User: The target is phage tail tube protein: MAIDHNGTPLINGILHSWASIQVAIQGVPLTGITSIEYEDKQEISNKYGAGRYPVGRGVGRITPTAKLTLYLDEVNLLQAKSKTGRLQDLGMFDVLVGYLHPTTGLITYDKVRNCHFSDNARKVKEGDTDIQVELELIPSHIEWGIKA

The starting minibinder is: SKELLMEIKIKRGKEKVVIYIYRVRNSEGIRLDFYLYDKDTGELLASESKPEEEVIETFKKAMQ

The predicted pose of the binder on its target:
């Protein structure tokens, strides 16, 4: 793991200071991140839901989801840190996403809170240069437009 | 040369966007190009290009 002169961990994106995705698991910064996807899925109320059974009241419930894509080598390192070899057993972590918003020209920060790795099957993305693995996260909620 | 550094895919209710961040190197230096697309239509909603050093300074200030 690389660290700058202030003891700040360097995160994938190797922006040094323009890092777009900041994740620390068990206090150790995660590198090798190539993509983050996050979503607040707002359920639209309807009287019948998805057919056979209602999905609750059908009132504006927000269900957060997230997916983190890493180089395979980074996934292997994470598994080695787990006592069980399972990503799901690495505990809870936050994902801080920072990016220069093309419309406003300002840095926007979102935080995907209290994530765990899902035990769902990982998705391998083959192609360009290095193998990438898409991993599902289970967050509690997303804090939109925060100050970091 | 042009290298894709990162994608950020954001879905908030009906709003679905993707941001691509590219690192562009030429004889004049290194720039970061940001593209914001509507995921459903494929429409380019916004773009920005800045010297890499400027983006680094902007993030440093924001992290204070």
């Amino acid at each position: 793991m690389a660290i700058d002169h202030n003891g700040t961990p360097l995160i994938n994106g190797i922006l040094h200071s323009w890092a777009s995705i900041q994740v620390a698991i068990q206090g150790v910064p995660l590198t090798g991140i190539t993509s983050i996807e996050y979503e607040d899925k707002q359920e639209i109320s309807n009287k019948y839901g998805a057919g056979r059974y209602p999905v609750g009241r059908g009132v504006g419930r927000i269900t957060p989801t997230a997916k983190l894509t890493l180089y395979l080598d980074e996934v292997n390192l994470l598994q080695a840190k787990s006592k069980t070899g399972r990503l799901q057993d690495l505990g809870m972590f936050d994902v801080l996403v920072g990016y220069l918003h093309p419309t406003t020209g300002l840095i926007t920060y979102d935080k995907v809170r209290n994530c765990h790795f899902s035990d769902n099957a990982r998705k391998v993305k083959e192609g360009d240069t290095d193998i990438q693995v898409e991993l599902e996260l289970i967050p509690s909620h997303i804090e939109w437009g925060i100050k970091a | 040369s042009k290298e894709l550094l990162m994608e950020i895919k954001i879905k908030r209710g009906k709003e679905k966007v993707v941001i691509y961040i590219y690192r562009v190197r030429n004889s004049e230096g290194i720039r970061l190009d940001f593209y914001l697309y509507d995921k459903d239509t494929g429409e380019l909603l916004a773009s920005e290009s800045k010297p890499e050093e400027e983006v680094i300074e902007t993030f440093k200030k924001a992290m204070q």

Advisor: All structures here, and all gains, losses and ties, are computed rather than measured.

User: What does E7M/I21Y/K50Y/I56V do?

Advisor: The model finds this mutant less likely to bind than the start. Binder Met7 keeps its backbone hydrogen bonds to target Thr34 and Ile36, and binder Tyr21 settles against target Trp18. However, contacts with target Leu100 and Ile107 are lost, which may outweigh that gain.

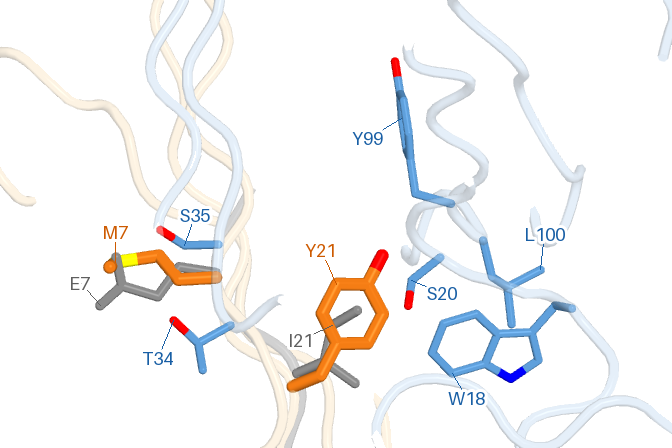
E7M/I21Y near target Trp18, Thr34 and Ser35, with old side chains gray, new ones orange and target residues blue. The close-ups each come from a single predicted structure, whose polar contacts are dashed; the text counts only contacts that most of the models share.

User: And A46P/E52D?

Advisor: It is far less likely to bind, by the model, and has no reliable pose. Binder Ala46 sits in a strand against target Pro102 and Thr103. Proline lacks a backbone amide hydrogen and could disrupt that strand, though E52D may contribute.

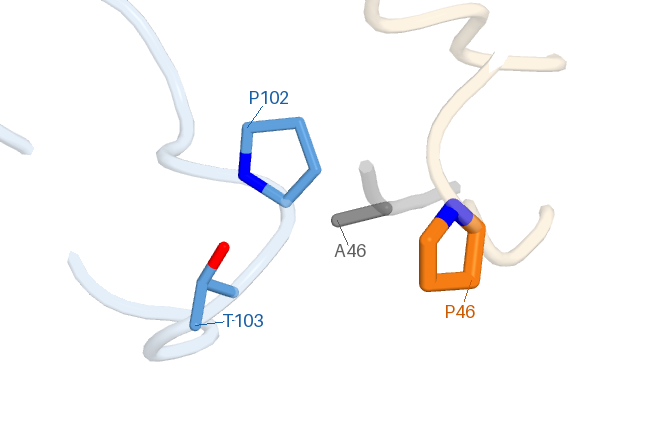
A46P overlaid on the parent pose, near target Pro102 and Thr103.

User: What about I8M/L36F/K50H/F59N?

Advisor: The predicted chance of binding hardly changes. Binder Asn59 gives up the helix's aromatic contact with a patch including target Trp18, Tyr99 and Ile107. The pose shifts, perhaps compensating: binder Met8 meets target Ile21, binder Phe36 target Leu100, and binder His50 target Trp18.

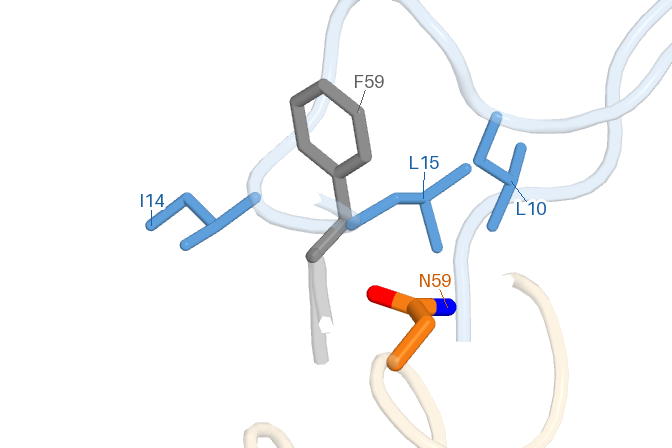
F59N near target Leu10, Ile14 and Leu15, with the old binder overlaid on the new pose.

User: How does R12N/E48D fare?

Advisor: By the model, it is about as likely to bind. Binder Asn12 still rests on target Trp144, and binder Asp48 keeps target Pro102 while adding Trp18, so shorter polar side chains seem adequate here.

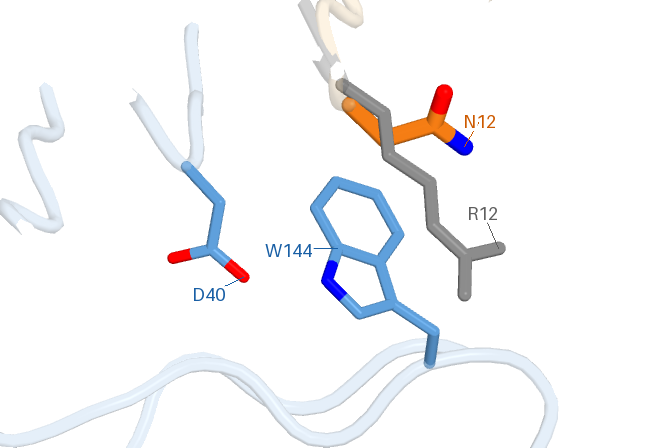
R12N beside target Asp40 and Trp144.

User: And R12F/I19M/E48I/F59N?

Advisor: Binding becomes less likely in the model, with no dependable pose. The edits replace binder residues touching target Trp144, Tyr99 and Pro102, including the broadly packed binder Phe59. Since F59N is tolerated in another combination, it cannot simply take the blame.

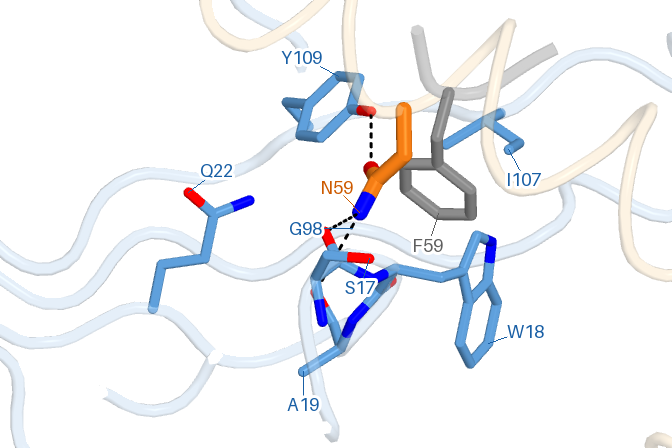
F59N among target Trp18, Gly98 and Ile107.

User: What happens with I8E/E48D/E52Y?

Advisor: This mutant is predicted less likely to bind, and its placement is uncertain. In the parent sequence, binder Ile8 lies against target Ile36, Val97 and Tyr99. Burying a carboxylate among those hydrophobic side chains is probably costly, though the edit is not isolated.

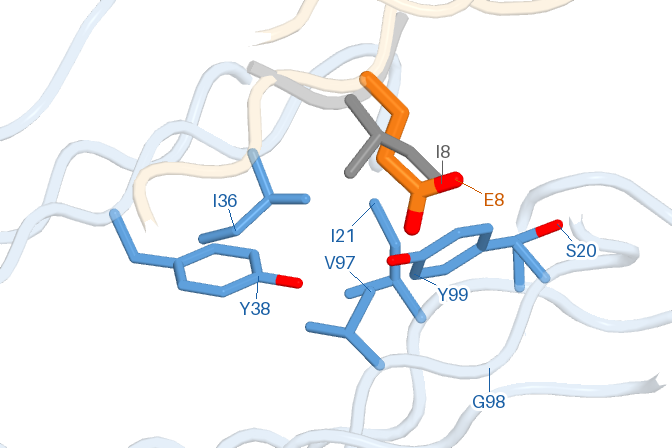
I8E overlaid on the parent pose, near target Ile36, Val97 and Tyr99.

User: And I8D/R12M/K60Q?

Advisor: The model makes it far less likely to bind and settles on no pose. Binder Lys60 has no lasting contact to lose, and position 12 has already accepted asparagine. Suspicion falls on binder Asp8, another charge facing the hydrophobic patch and a poor strand former.

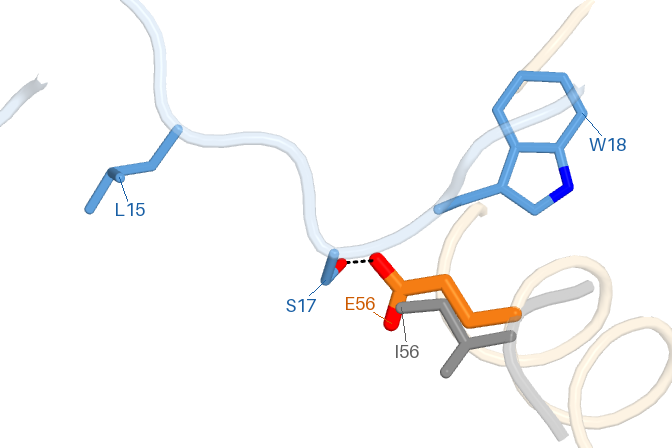
I56E beside target Leu15, Ser17 and Trp18.

User: To keep the order straight, I19V/L36I/I56E comes just before I8D/R12M/K60Q. How does it compare with the same parent sequence?

Advisor: Its modelled chance of binding is about level. The shorter binder Val19 loses target Tyr99, but binder Ile36 keeps target Pro102. In the helix, binder Glu56 meets target Trp18 instead of Ser17 and binder Met63 gains target Tyr109, possibly balancing the loss.

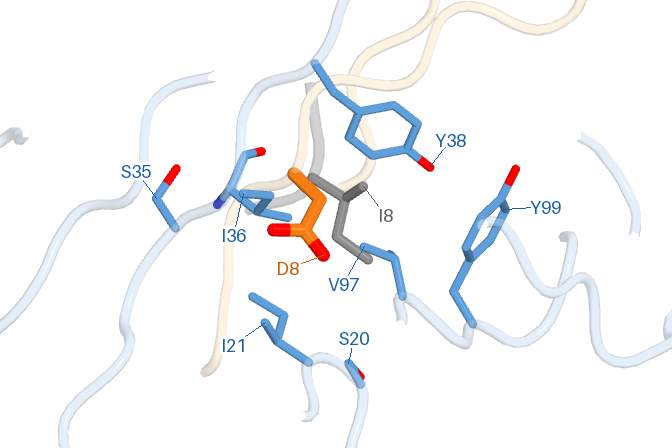
I8D overlaid on the parent pose, near target Ile36, Val97 and Tyr99.

User: What does M6G/E48K do?

Advisor: It is more likely to bind, by the model, and becomes the parent sequence. Binder Gly6 gives up methionine's contact with target Ile21, while the long binder Lys48 spans target Leu100 as well as Pro102. Binder Arg23 also gains a hydrogen bond to the backbone of target Asn6. Either reduced bulk or longer reach could be responsible.

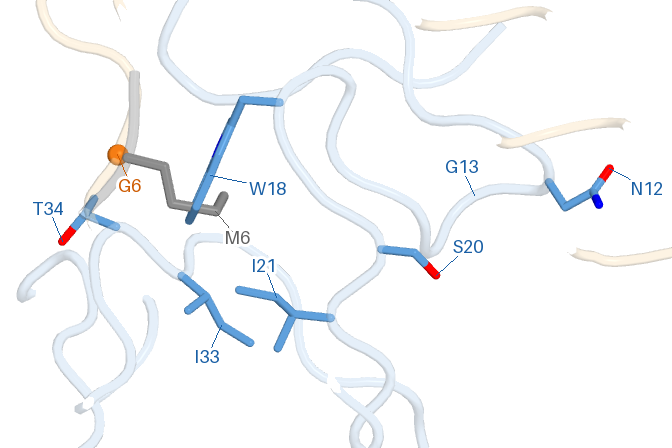
M6G near target Trp18, Ile21 and Thr34.

User: And L4F/L32H/K50F/T58S?

Advisor: The model rates it more likely to bind, making it the new parent sequence. In a shifted pose, binder Phe50 covers target Leu100 and Ile107, a plausible hydrophobic match. Binder Ser58 trades contact with target Ile107 for a hydrogen bond to target Tyr109, and binder Glu7 gains one to target Ser35. Binder Phe4 and His32 make little contact, but no edit is isolated.

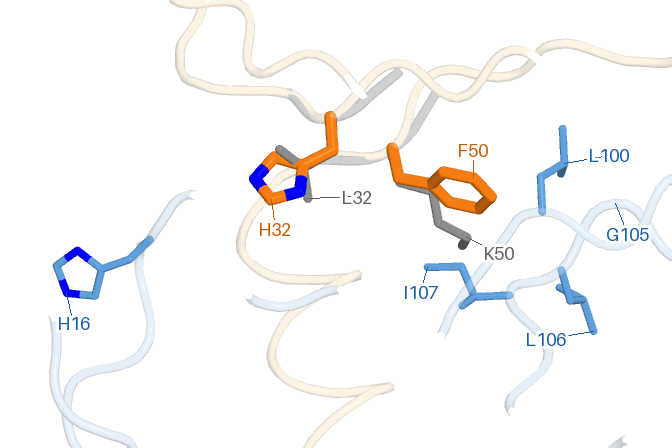
K50F/L32H near target His16, Leu100 and Ile107, with the old binder overlaid on the new pose.

User: What about K11R/K39E/K61R?

Advisor: Binding is predicted to be about equally likely. Binder Arg11 keeps the backbone bonds to target Tyr38 and Asp40, which need no particular side chain. Binder Glu39 stays off the interface, and binder Arg61 loosens a contact with target Ala148.

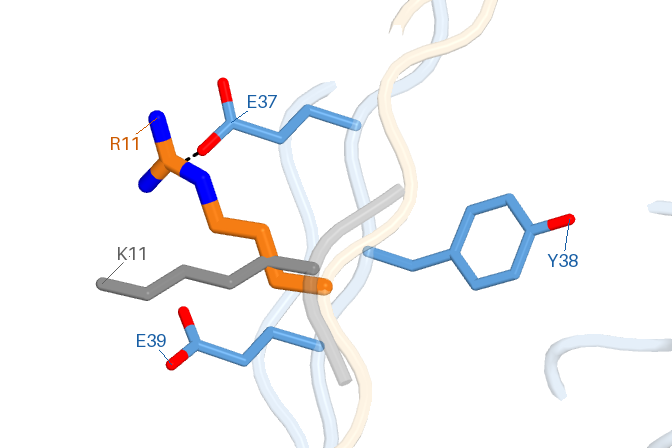
K11R beside target Glu37, Tyr38 and Glu39.

User: How does I8L/L36I/I56Y fare?

Advisor: It is far less likely to bind in the model. Binder Leu8 exchanges target Ile36 for Tyr99, and binder Tyr56 loses target Leu15. Hydrogen bonds from the binder's first strand to target Ser35 and Asp40 also disappear. Beta-branched isoleucine may hold that strand better, although the bulky tyrosine could matter too.

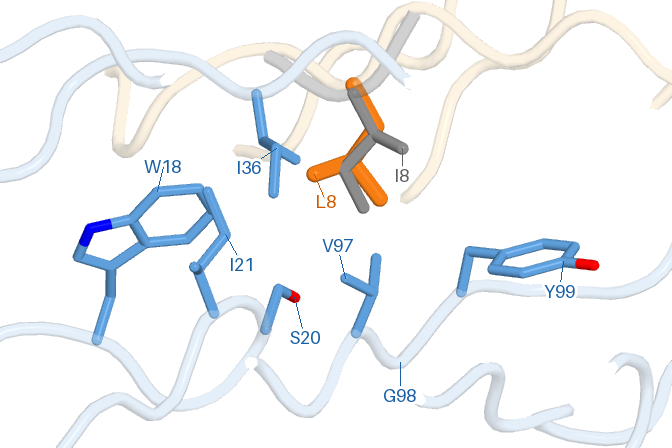
I8L among target Ile21, Ile36, Val97 and Tyr99.

User: And K11R/N26T/K39E?

Advisor: The model sees essentially no change in the likelihood of binding. Binder Thr26 and Glu39 lie off the interface. Binder Arg11 adds a salt bridge to target Glu37, which may be worth little where water competes for the charges.

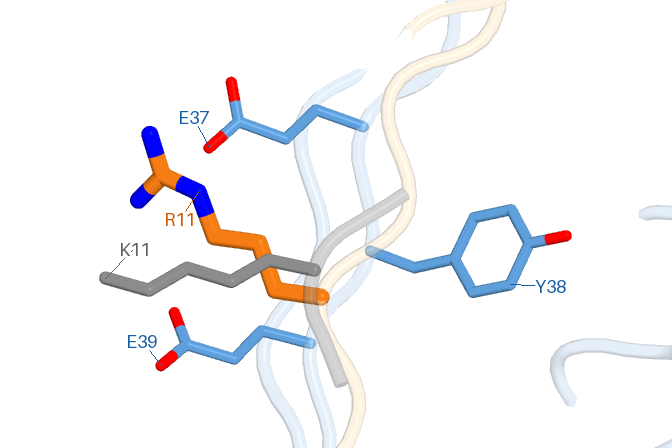
K11R with target Glu37, Tyr38 and Glu39.

User: What does A46Q/F50M/A62K do?

Advisor: It makes binding less likely, by the model. Binder Gln46 gains hydrogen bonds to the backbone of target Pro102 and Thr103, but binder Met50 loses target Leu100 and binder Lys48 its bond to target Gly105. Binder Lys62 brings a charge against target Tyr109. The new polar contacts apparently fail to cover these costs.

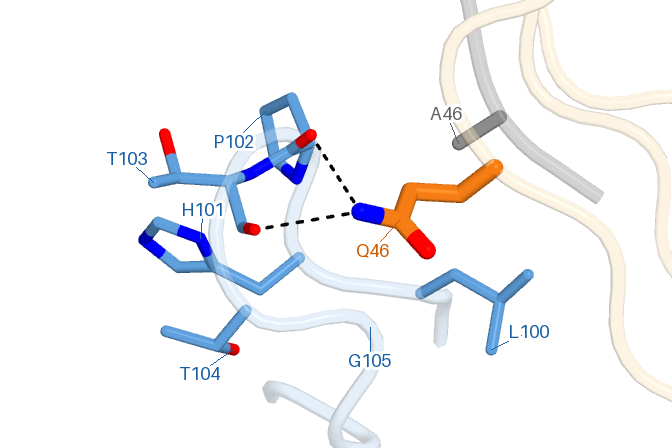
A46Q beside target Leu100, Pro102, Thr103 and Gly105.

User: And E7Q/A62G?

Advisor: This mutant is predicted less likely to bind. Binder Gln7 keeps the strand pairing but loses its hydrogen bonds to target Ser35. Binder Gly62 lacks the methyl group that rests on target Tyr109 and may also loosen the helix. Either could explain the decline.

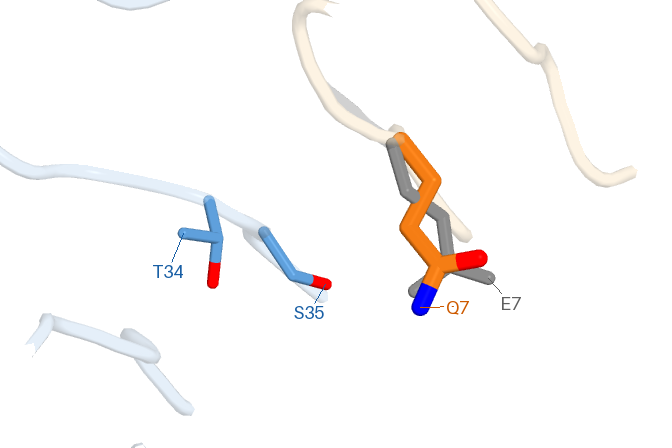
E7Q beside target Thr34 and Ser35.

User: What about I10F/F34L/F59S/A62V?

Advisor: By the model, it is less likely to bind. Binder Phe10 retains target Tyr38, Tyr99 and Trp144, but the pose shifts. Binder Leu34 leaves target Tyr99, Leu100 and Ile107, while binder Ser59 and Val62 move from target Tyr109 to Leu15. Removing both aromatic rings probably unseats this face.

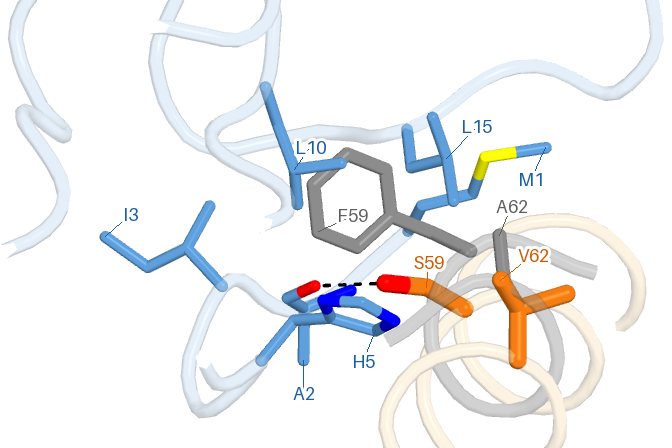
F59S/A62V near target Leu10 and Leu15, with the old binder overlaid on the new pose.

User: And E15K/F50Y/I56S/M63F?

Advisor: Binding is far less likely, according to the model. Binder Phe63 reaches target Gln22 in a shifted pose, but binder Tyr50 loses target Ile107 and binder Ser56 only grazes target Leu15. Binder Lys15 stays clear of the target. Added polarity at these hydrophobic contacts is a plausible cause.

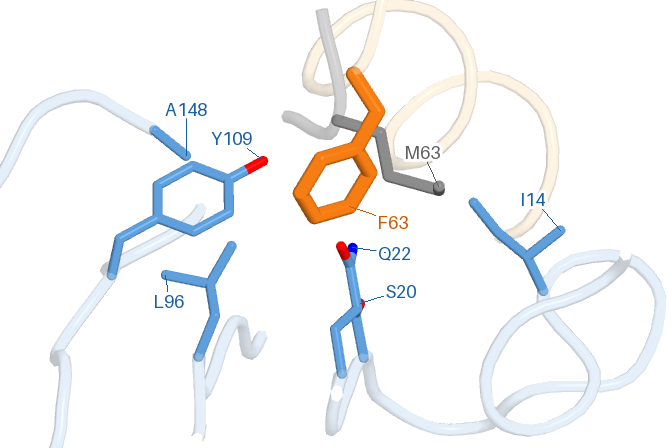
M63F near target Gln22, Leu96 and Tyr109, with the old binder overlaid on the new pose.

User: How does K11R/I19A/K61R fare?

Advisor: The model finds it more likely to bind, so it becomes the parent sequence. Binder Ala19 and Arg61 draw back from target Tyr99 and Ala148 respectively, and binder Arg11 loses its backbone bond to target Asp40. Meanwhile binder Ile8 gains target Tyr38, and binder Ala46 gains target Leu100. Both arginine edits are neutral alongside K39E, hinting that the smaller Ala19 lets its neighbours settle closer.

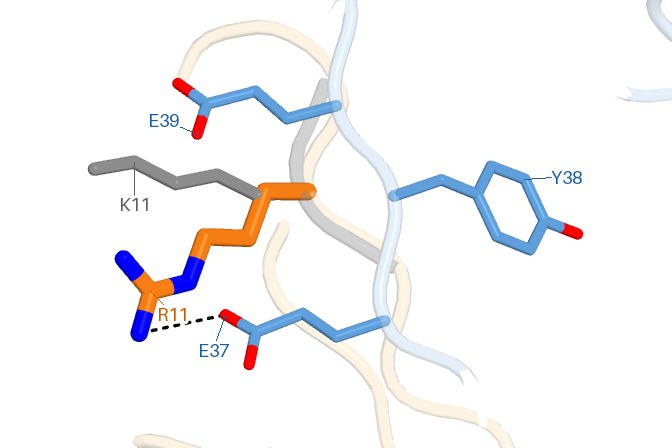
K11R near target Glu37, Tyr38 and Glu39.

User: And G6R/I56D/S58D/K60I?

Advisor: It is predicted far less likely to bind. The pose changes, and no edited residue holds a steady contact. The aspartates remove the binder helix's packing against target Leu15 and its hydrogen bond to target Tyr109, suggesting that charge fits poorly there, though the large binder Arg6 may also interfere.

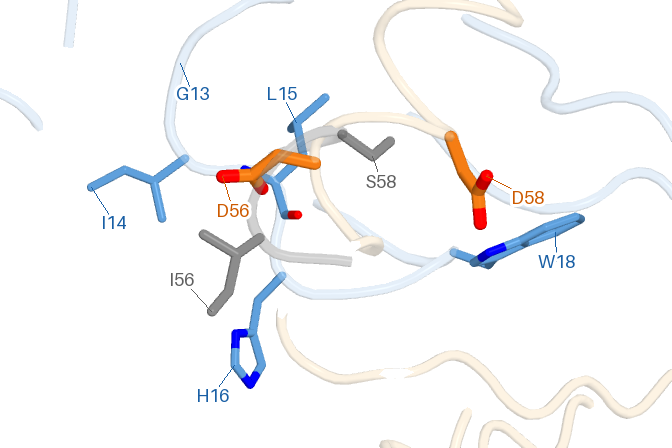
S58D/I56D near target Leu15, His16 and Trp18, with the old binder overlaid on the new pose.

User: Which design is best overall, and what does this target want?

Advisor: The best carries L4F/M6G/K11R/I19A/L32H/E48K/K50F/T58S/K61R and is far more likely to bind than the start, by the model: SKEFLGEIKIRRGKEKVVAYIYRVRNSEGIRHDFYLYDKDTGELLASKSFPEEEVIESFKRAMQ

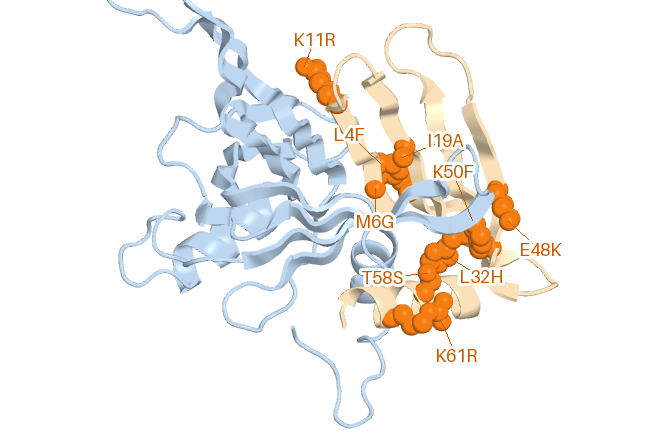
The final complex, with the target pale blue, the binder pale orange and side chains that differ from the start as orange spheres.

The predictions favor a binder strand paired with target Thr34 through Tyr38. Along it, binder Glu7 hydrogen-bonds to target Ser35, while binder Ile8 and Ile10 cover the hydrophobic surface of target Ile21, Val97, Tyr99 and Trp144.

They also favor aromatic binder Phe34 and Phe50 against target Leu100 and Ile107, with a small Ala46 and a long Lys48 beside them on the binder. On the helix, binder Ser58, Phe59 and Ala62 offer target Tyr109 a hydroxyl, a ring and a methyl group, and binder Ile56 covers target Leu15.

Since the edits come in groups, the cautions are inferences. The predictions disfavor mutants with an acid or leucine at binder position 8, proline at 46, tyrosine at 50, or replacements for Ala62, and extra hydrogen bonds or salt bridges do not by themselves guarantee a predicted gain.